Substitutions in an antibody Fv against a clostridial helix-turn-helix protein

The starting design is an antibody Fv modelled against the helices and loops of a helix-turn-helix domain-containing protein from Clostridia.

Target: MYDDKAKIRDELIMTLTAELPVMRARLGMSQEVMASAIGVSRQTYSAIETRTKKMSWTMFMALIAVLDMNEATSVMLDQIPDFIQTIRQLTEKK

Starting design: VH: EVQLQQSGTVLARPGTSVKMSCKASGYTFTLYFMHWVKQRPGQGLEWIGSINTYDGKTNYKQKFKGKAKLTAVTSASTAYMEVNSLTNEDSAVYYCTRGFPSSGFDYWGQGTLVTVSA VL: DIQMTQTTSSLSASLGDRVTIGCRASQDVRKFLNWYQQKPDGAVRLLIYYASNLESGVPSRFSGSGSGTHFSLTISNLEQEDIGTYFCHQGYSKVRTFGSGTKLEIK

Here is the predicted structure of the unmutated complex.
Amino acid sequence: MYDDKAKIRDELIMTLTAELPVMRARLGMSQEVMASAIGVSRQTYSAIETRTKKMSWTMFMALIAVLDMNEATSVMLDQIPDFIQTIRQLTEKK
Amino acid sequence: EVQLQQSGTVLARPGTSVKMSCKASGYTFTLYFMHWVKQRPGQGLEWIGSINTYDGKTNYKQKFKGKAKLTAVTSASTAYMEVNSLTNEDSAVYYCTRGFPSSGFDYWGQGTLVTVSA
Amino acid sequence: DIQMTQTTSSLSASLGDRVTIGCRASQDVRKFLNWYQQKPDGAVRLLIYYASNLESGVPSRFSGSGSGTHFSLTISNLEQEDIGTYFCHQGYSKVRTFGSGTKLEIK
Repeated sequence: MYDDKAKIRDELIMTLTAELPVMRARLGMSQEVMASAIGVSRQTYSAIETRTKKMSWTMFMALIAVLDMNEATSVMLDQIPDFIQTIRQLTEKK
Repeated sequence: EVQLQQSGTVLARPGTSVKMSCKASGYTFTLYFMHWVKQRPGQGLEWIGSINTYDGKTNYKQKFKGKAKLTAVTSASTAYMEVNSLTNEDSAVYYCTRGFPSSGFDYWGQGTLVTVSA
Repeated sequence: DIQMTQTTSSLSASLGDRVTIGCRASQDVRKFLNWYQQKPDGAVRLLIYYASNLESGVPSRFSGSGSGTHFSLTISNLEQEDIGTYFCHQGYSKVRTFGSGTKLEIK
């Protein structure tokens, strides 16, 4: 099954996964603290950062919520070209 | 199959404008930004700007602000670029390409040749 | 604007050779660095995205490496079809920029 939105979601997930350790470090958060903040086990969170397990879209949105609520990392998200705007457009009711 | 089909060669006189098109097929037009790239004869690739095909918002390289105008018609899955006040420096091949920050520009049009001559 | 520098404007190599093309950014672009091939007829093709990921359908003899400000594209086991001009491109800033290109010829 095609899904143009699935391709875009996968590209967004790949981008966040790659930048996530830097953003978590900017918040001063351990993997355990971040895992707790989004309601997953530390083992699941660690597997995401090491790319042993692919981040789900639900986990992506939870992480975006955490990162966007803090000014330091919200600025980092806004610096990635078209990133936040694409997320908004995927989730926006037309 | 994703395809970006560009309009044909243009011969134009100095001081006039040209509007070229880029018709997209094989994907949902509004999910990707459209980018435009200039290449003068024997030269490298130069980014002109981008348009968000969902809402029409544009970004331009400074030298092209006021010189190039990017638009899109979503019902036709077509992006447009108009270049005004043509001079010899505007003689180039112009490409459209779709993009996303982490995956680069994955599909390119075949290019539109614009030749400006007195 | 972020300047992208490819100091080698052209190079000539033999079939089967291994060639490396360098690219330098004027500021940290992390891994938001892409490589393109332009064939002699003008057709442009994405080869590598996010510094090191091989685009679908691109032969595995192409590889990319680097992060921050220094990047390279390597072509192993050079083939006739690899003739063309290679451009790096940063996708880090809203204003995208390309390197000046490196023309590859087969002698």

Binder residues carry H: for heavy or L: for light, and target residues have no prefix. Numbering is sequential along each chain.

The heavy chain lies along the helical stretch from Asp4 to Thr15 and also reaches Pro81, Asp82 and Gln89. The light chain meets Met14, Ala18 and Ile80, with salt bridges from L:Arg30 to Glu19 and from L:Arg96 to Asp82. Every structure and effect on binding here comes from computation, not experiment. Each variant is compared with the working design, the best so far.

1. What does H:Y32T + L:Y92W do? H:Tyr32 rests on Ile8, while L:Tyr92 grazes Gln79 and Pro81. Predicted binding is essentially unchanged, and the starting design stays. The tryptophan settles against Gln79 and Ile80, but the threonine loses Ile8, so a gain and a loss may cancel.

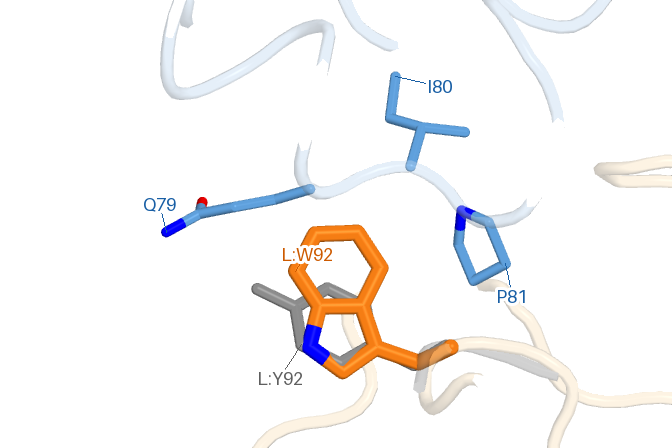
L:Y92W beside Gln79, Ile80 and Pro81, with the old side chain gray, the new one orange and target residues blue. Throughout, dashed lines are the polar contacts of just the one model drawn; a bond that most other predictions lack is treated as absent in the text.

2. How does H:S103T + L:S93W fare? H:Ser103 hydrogen-bonds to Glu11, and L:Ser93 scarcely reaches Pro81. The calculation favors this variant, which becomes the working design. The threonine trades the hydrogen bond for packing against Glu11, and the tryptophan lies against Gln79. Either larger side chain may help by covering more surface.

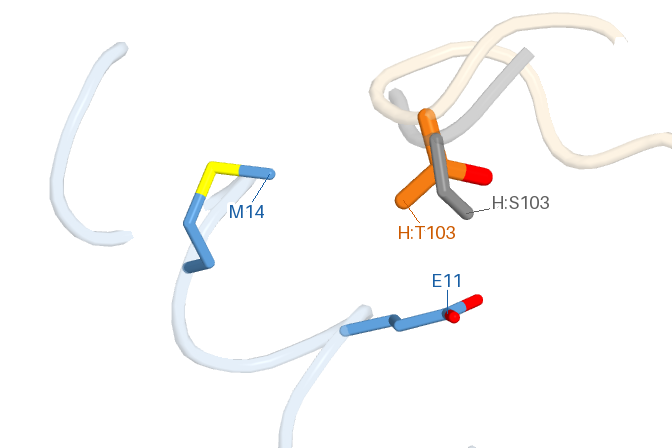
H:S103T beside Glu11 and Met14.

3. What follows from H:F100S + L:R30G? H:Phe100 contacts Glu11, Leu12 and Thr86, while L:Arg30 pairs with Glu19 and leans on Val22. Predicted affinity is far lower. The variant cannot be placed reliably on the target, perhaps because it gives up aromatic packing and a charge pair together.

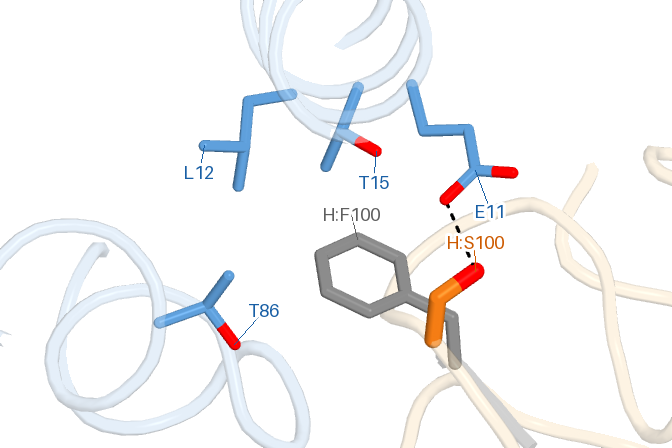
H:F100S among Glu11, Leu12, Thr15 and Thr86.

4. What happens when H:F33R + H:T103D introduces charges? H:Phe33 sits against Asp82, and H:Thr103 against Glu11. The variant underperforms in silico. The new arginine forms a salt bridge with Asp82, but L:Arg96 loses its own, and the aspartate lies close to Glu11. The likely balance is an exchanged bridge plus added repulsion.

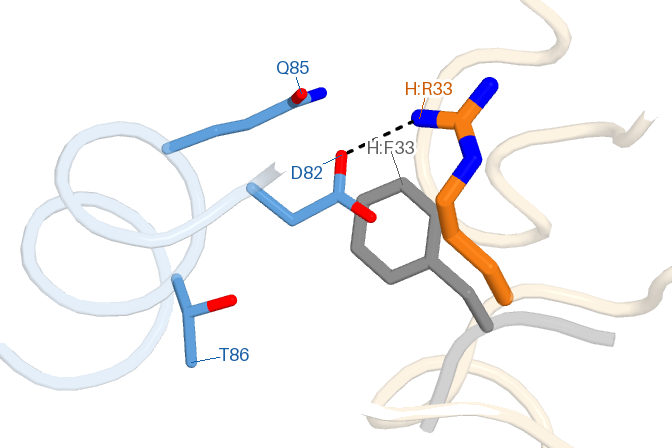
H:F33R near Asp82, Gln85 and Thr86.

5. What does L:R30W do alone? The arginine, in CDR-L1, contacts both Glu19 and Val22. Predicted binding is sharply reduced, and no dependable placement emerges. Tryptophan offers bulk but no positive charge, which suggests that pairing with Glu19 anchors this side of the interface.

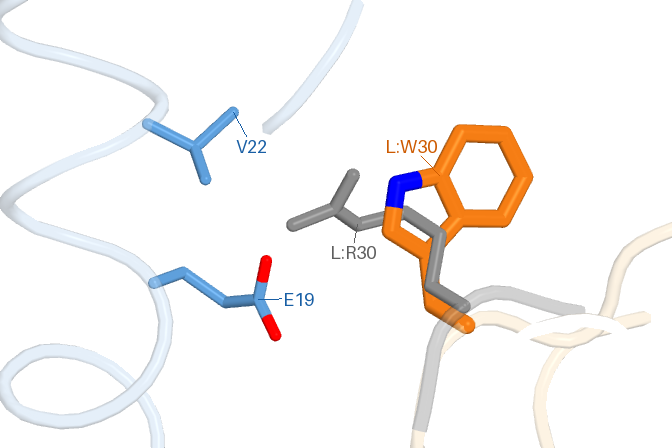
L:R30W beside Glu19 and Val22.

6. How does H:N52L compare? H:Asn52, in CDR-H2, hydrogen-bonds to Gln89. The variant is predicted to bind worse. Leucine only brushes Gln85 and Gln89, and the hydrogen bonds from H:Tyr54 to Glu92 and L:Tyr50 to Glu19 also disappear. This polar patch probably suits an amide better than a hydrocarbon of similar size.

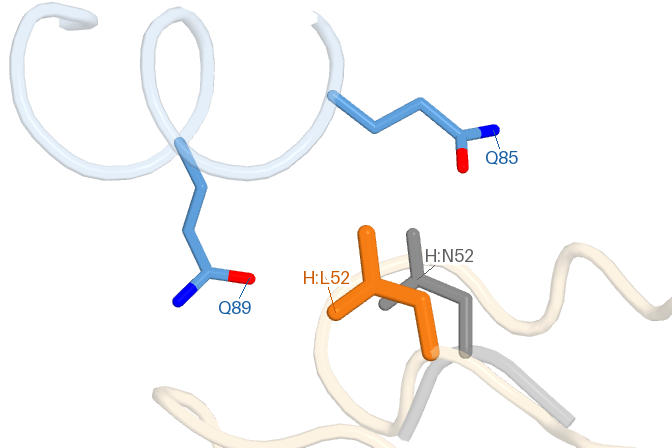
H:N52L beside Gln85 and Gln89.

7. What comes of H:F33E + L:R30F? H:Phe33 rests on Asp82, and L:Arg30 engages Glu19 and Val22. The calculation strongly disfavors the pair and yields no trustworthy arrangement. Plausibly, glutamate repels Asp82 while phenylalanine leaves Glu19 without its charged partner.

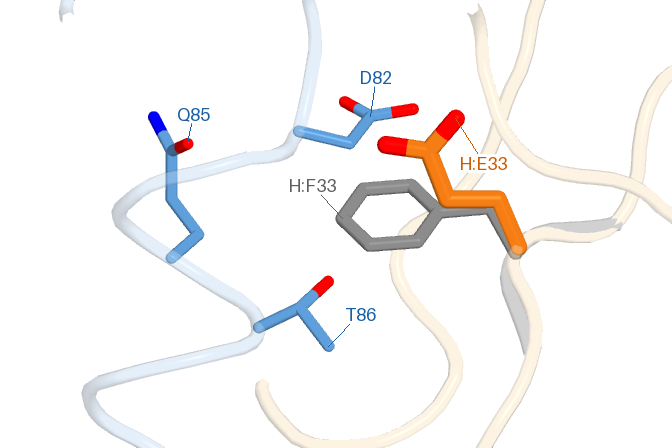
H:F33E laid onto the earlier design's pose, near Asp82, Gln85 and Thr86.

8. What about H:F33E + L:Y92V? H:Phe33 touches Asp82, and in the working design L:Tyr92 holds Gln79 through packing and a backbone hydrogen bond. Predicted affinity is much lower, and the binding position is uncertain. Repulsion from Asp82 is again a suspect, though losing the tyrosine ring could matter as much.

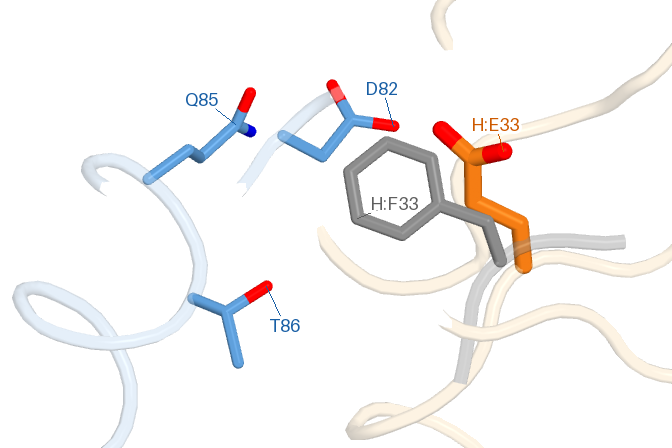
H:F33E near Asp82, Gln85 and Thr86.

9. How does the more polar H:L31N + H:F33T behave? In CDR-H1, H:Leu31 touches Asp4 and Ile8, and H:Phe33 touches Asp82. Predicted binding is about the same, so the pair is not kept. Asparagine retains Ile8, and threonine hydrogen-bonds to Asp82, possibly offsetting the loss of the L:Arg96 salt bridge.

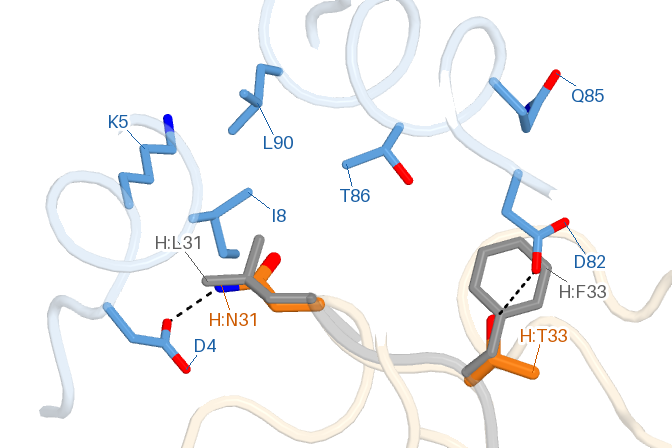
H:L31N + H:F33T with nearby residues including Asp4, Ile8 and Asp82.

10. What is the effect of H:F33K + H:S102R? H:Phe33 meets Asp82, while H:Ser102 touches and hydrogen-bonds to Thr15. Predicted binding is reduced. Lysine forms a salt bridge with Asp82, and arginine contacts Glu11 and Thr15, with a backbone hydrogen bond to Glu11. However, Gln79 loses its L:Tyr92 hydrogen bond and L:Trp93 packing, which may outweigh those gains.

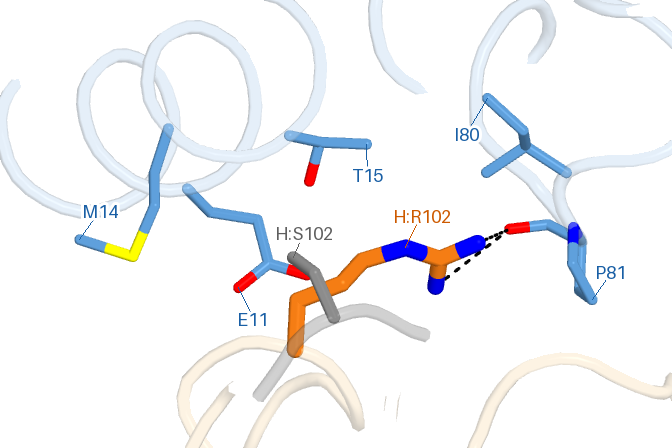
H:S102R among Glu11, Met14, Thr15, Ile80 and Pro81.

11. Where does L:R30G + L:Y92K lead? L:Arg30 holds Glu19 and Val22, and L:Tyr92 holds Gln79. This variant is disfavored by the calculation. Glycine makes no lasting contact, lysine merely skims Glu19, Gln79 and Pro81, and L:Trp93 leaves Gln79. A positive charge placed here apparently cannot make up for the lost contacts.

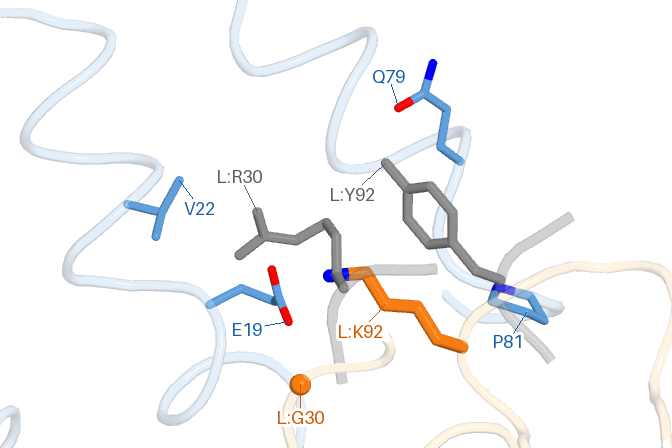
L:R30G + L:Y92K near Glu19, Val22, Gln79 and Pro81.

12. How does H:T30D + H:S102Y perform? H:Thr30 grazes Gln89, and H:Ser102 hydrogen-bonds to Thr15. The variant outperforms the working design in silico and replaces it. The aspartate stays peripheral, while the tyrosine lies across Met14 and Thr15, and L:Tyr49 loses Met14. A ring against methionine is a plausible benefit, although neither substitution is tested alone.

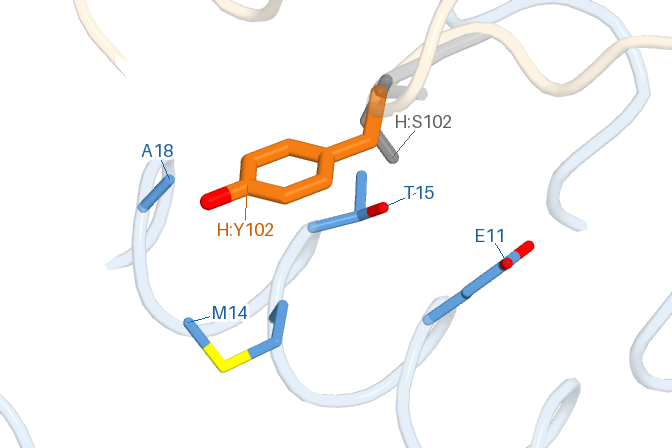
H:S102Y among Glu11, Met14, Thr15 and Ala18.

13. What do the larger side chains of H:L31F + L:Y92W do? H:Leu31 touches Asp4, Lys5 and Ile8, and L:Tyr92 engages Gln79. Predicted affinity is lower. Those contacts all persist and the tryptophan adds Ile80, so the contacts do not explain the result.

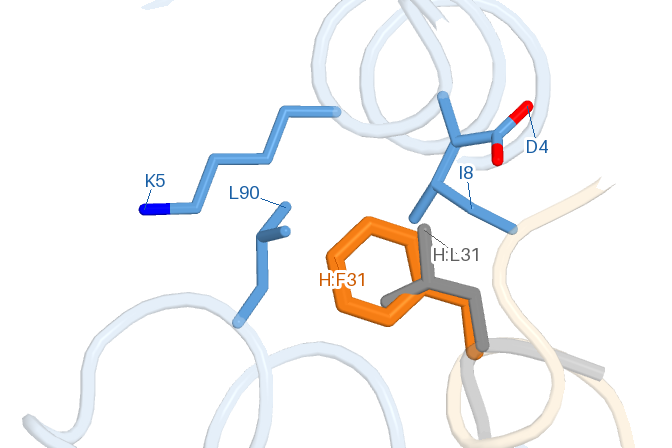
H:L31F among Asp4, Lys5, Ile8 and Leu90.

14. What results from L:F32W + L:G91D? L:Phe32 sits against Thr15, Glu19 and Ile80, while L:Gly91 just reaches Pro81. The variant is predicted to bind far worse. Tryptophan keeps the packing and hydrogen-bonds to Glu19, aspartate hardly meets Pro81, and H:Thr103 loses Glu11. These modest shifts leave so large a drop unexplained, though crowding or an unpaired charge could contribute.

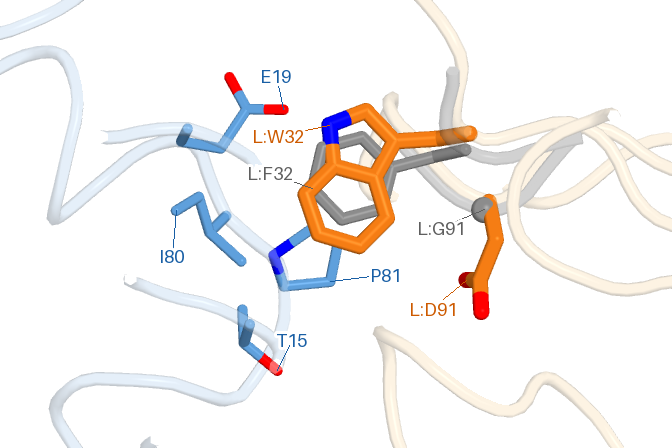
L:F32W + L:G91D near Thr15, Glu19, Ile80 and Pro81.

15. What does L:Y92S do by itself? The tyrosine, in CDR-L3, lies against Gln79 and makes a backbone hydrogen bond to it. Predicted binding is greatly reduced. Serine only grazes Gln79 and Pro81, the hydrogen bond goes, and L:Trp93 also loses Gln79. The ring probably helps position this whole stretch of loop.

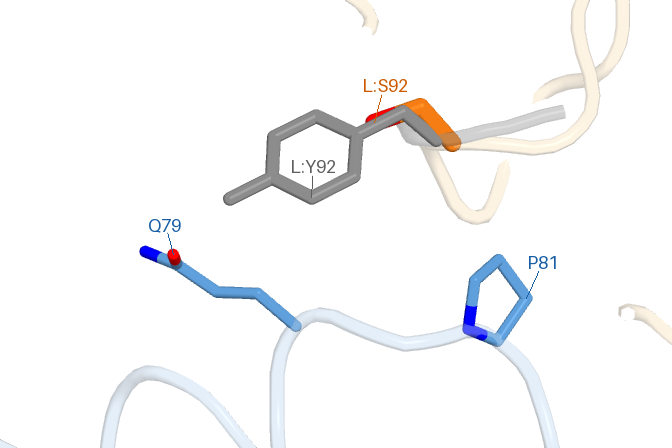
L:Y92S beside Gln79 and Pro81.

16. How does L:Y50L turn out? L:Tyr50, in CDR-L2, touches Ala18 and hydrogen-bonds to Glu19. Predicted affinity is higher, and the substitution is carried forward. Leucine sits against Met14 instead, L:Tyr49 regains Met14, and H:Phe100 loses Leu12 and Thr86. Nonpolar packing around the methionine seems to be worth more than the tyrosine's hydrogen bond.

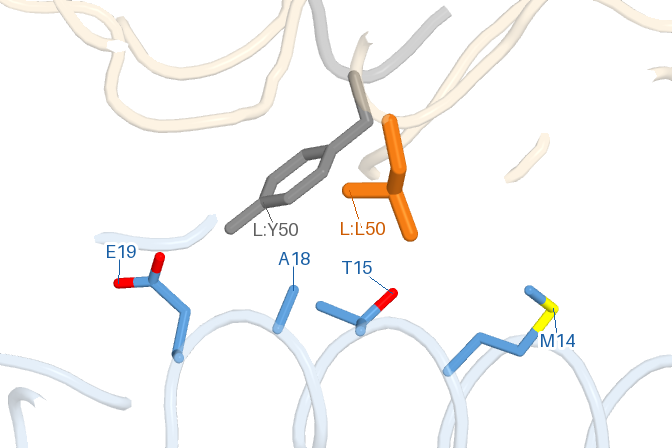
L:Y50L among Met14, Thr15, Ala18 and Glu19.

17. What happens with H:F100T + L:K94H? H:Phe100 now rests on Lys7 and Glu11, and L:Lys94 has no persistent target contact. Predicted binding is improved, so both substitutions join the working design. Threonine only brushes Glu11, as histidine does Gln79, but H:Tyr102 gains a backbone hydrogen bond to Thr15. The benefit may be indirect, through how the loops settle, and cannot be assigned to either substitution.

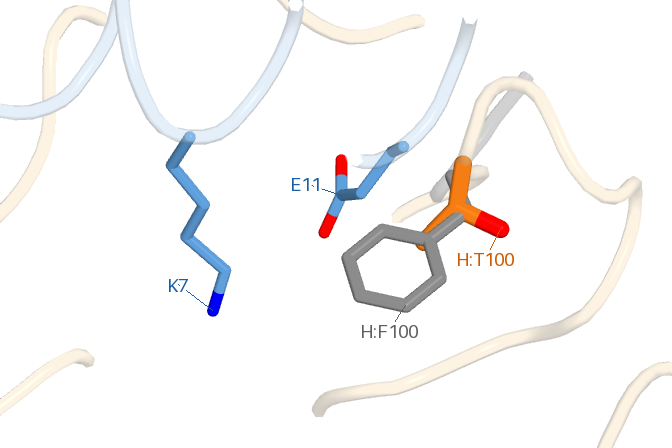
H:F100T beside Lys7 and Glu11.

18. What does H:Y102P + H:T103N do in CDR-H3? H:Tyr102 contacts Glu11 and Thr15, and H:Thr103 now rests on Pro81. The calculation shows no clear preference, and the working design stays. Proline keeps Glu11 but loses the Thr15 hydrogen bond. Asparagine hydrogen-bonds to the Pro81 backbone and H:Asp106 pairs with Lys7, which may compensate.

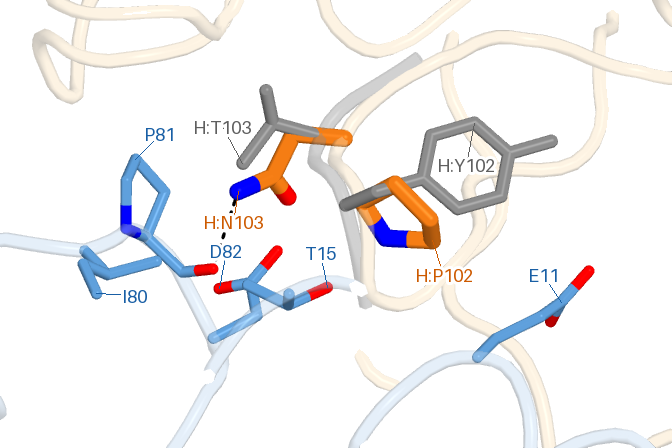
H:Y102P + H:T103N among Glu11, Thr15, Ile80, Pro81 and Asp82.

The best design overall is variant 17, which is predicted to bind far better than the start and has a confidently modelled interface. It carries H:T30D + H:F100T + H:S102Y + H:S103T + L:Y50L + L:S93W + L:K94H.

Final design: VH: EVQLQQSGTVLARPGTSVKMSCKASGYTFDLYFMHWVKQRPGQGLEWIGSINTYDGKTNYKQKFKGKAKLTAVTSASTAYMEVNSLTNEDSAVYYCTRGTPYTGFDYWGQGTLVTVSA VL: DIQMTQTTSSLSASLGDRVTIGCRASQDVRKFLNWYQQKPDGAVRLLIYLASNLESGVPSRFSGSGSGTHFSLTISNLEQEDIGTYFCHQGYWHVRTFGSGTKLEIK

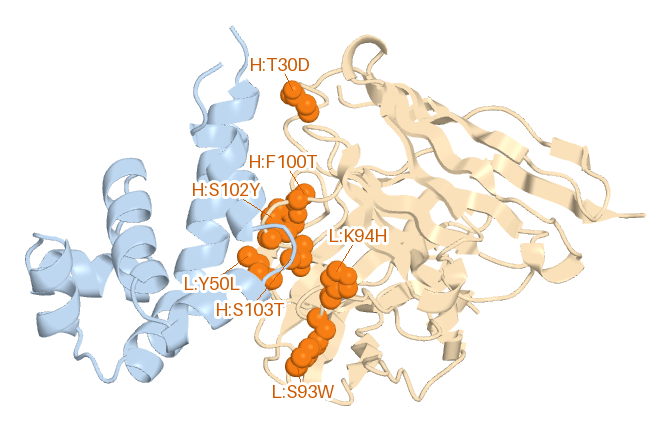
The final complex, with the target pale blue, the binder pale orange and side chains that differ from the start as orange spheres.

What does this target want from a binder? In the light chain, the predictions favor the positive charge of L:Arg30 at Glu19, the aromatic ring of L:Tyr92 at Gln79, and nonpolar L:Leu50 at Met14. In the heavy chain, they favor the hydrogen-bonding amide of H:Asn52 at Gln89. Single substitutions support each of these preferences.

With less certainty, since the evidence comes from pairs, they favor L:Trp93 against Gln79 and a CDR-H3 in which compact H:Thr100 and H:Thr103 flank aromatic H:Tyr102. Near Asp82, they accept neutral H:Phe33 or H:Thr33, and the final model keeps L:Arg96 as the charged partner.

The predictions argue against replacing L:Arg30 or removing the ring of L:Tyr92. They also disfavor L:F32W + L:G91D and every tested pair that swaps H:Phe33 for a charged residue, including one that adds an acid beside Glu11. An added salt bridge or a larger ring does not by itself ensure better predicted binding, so check what the neighboring residues lose.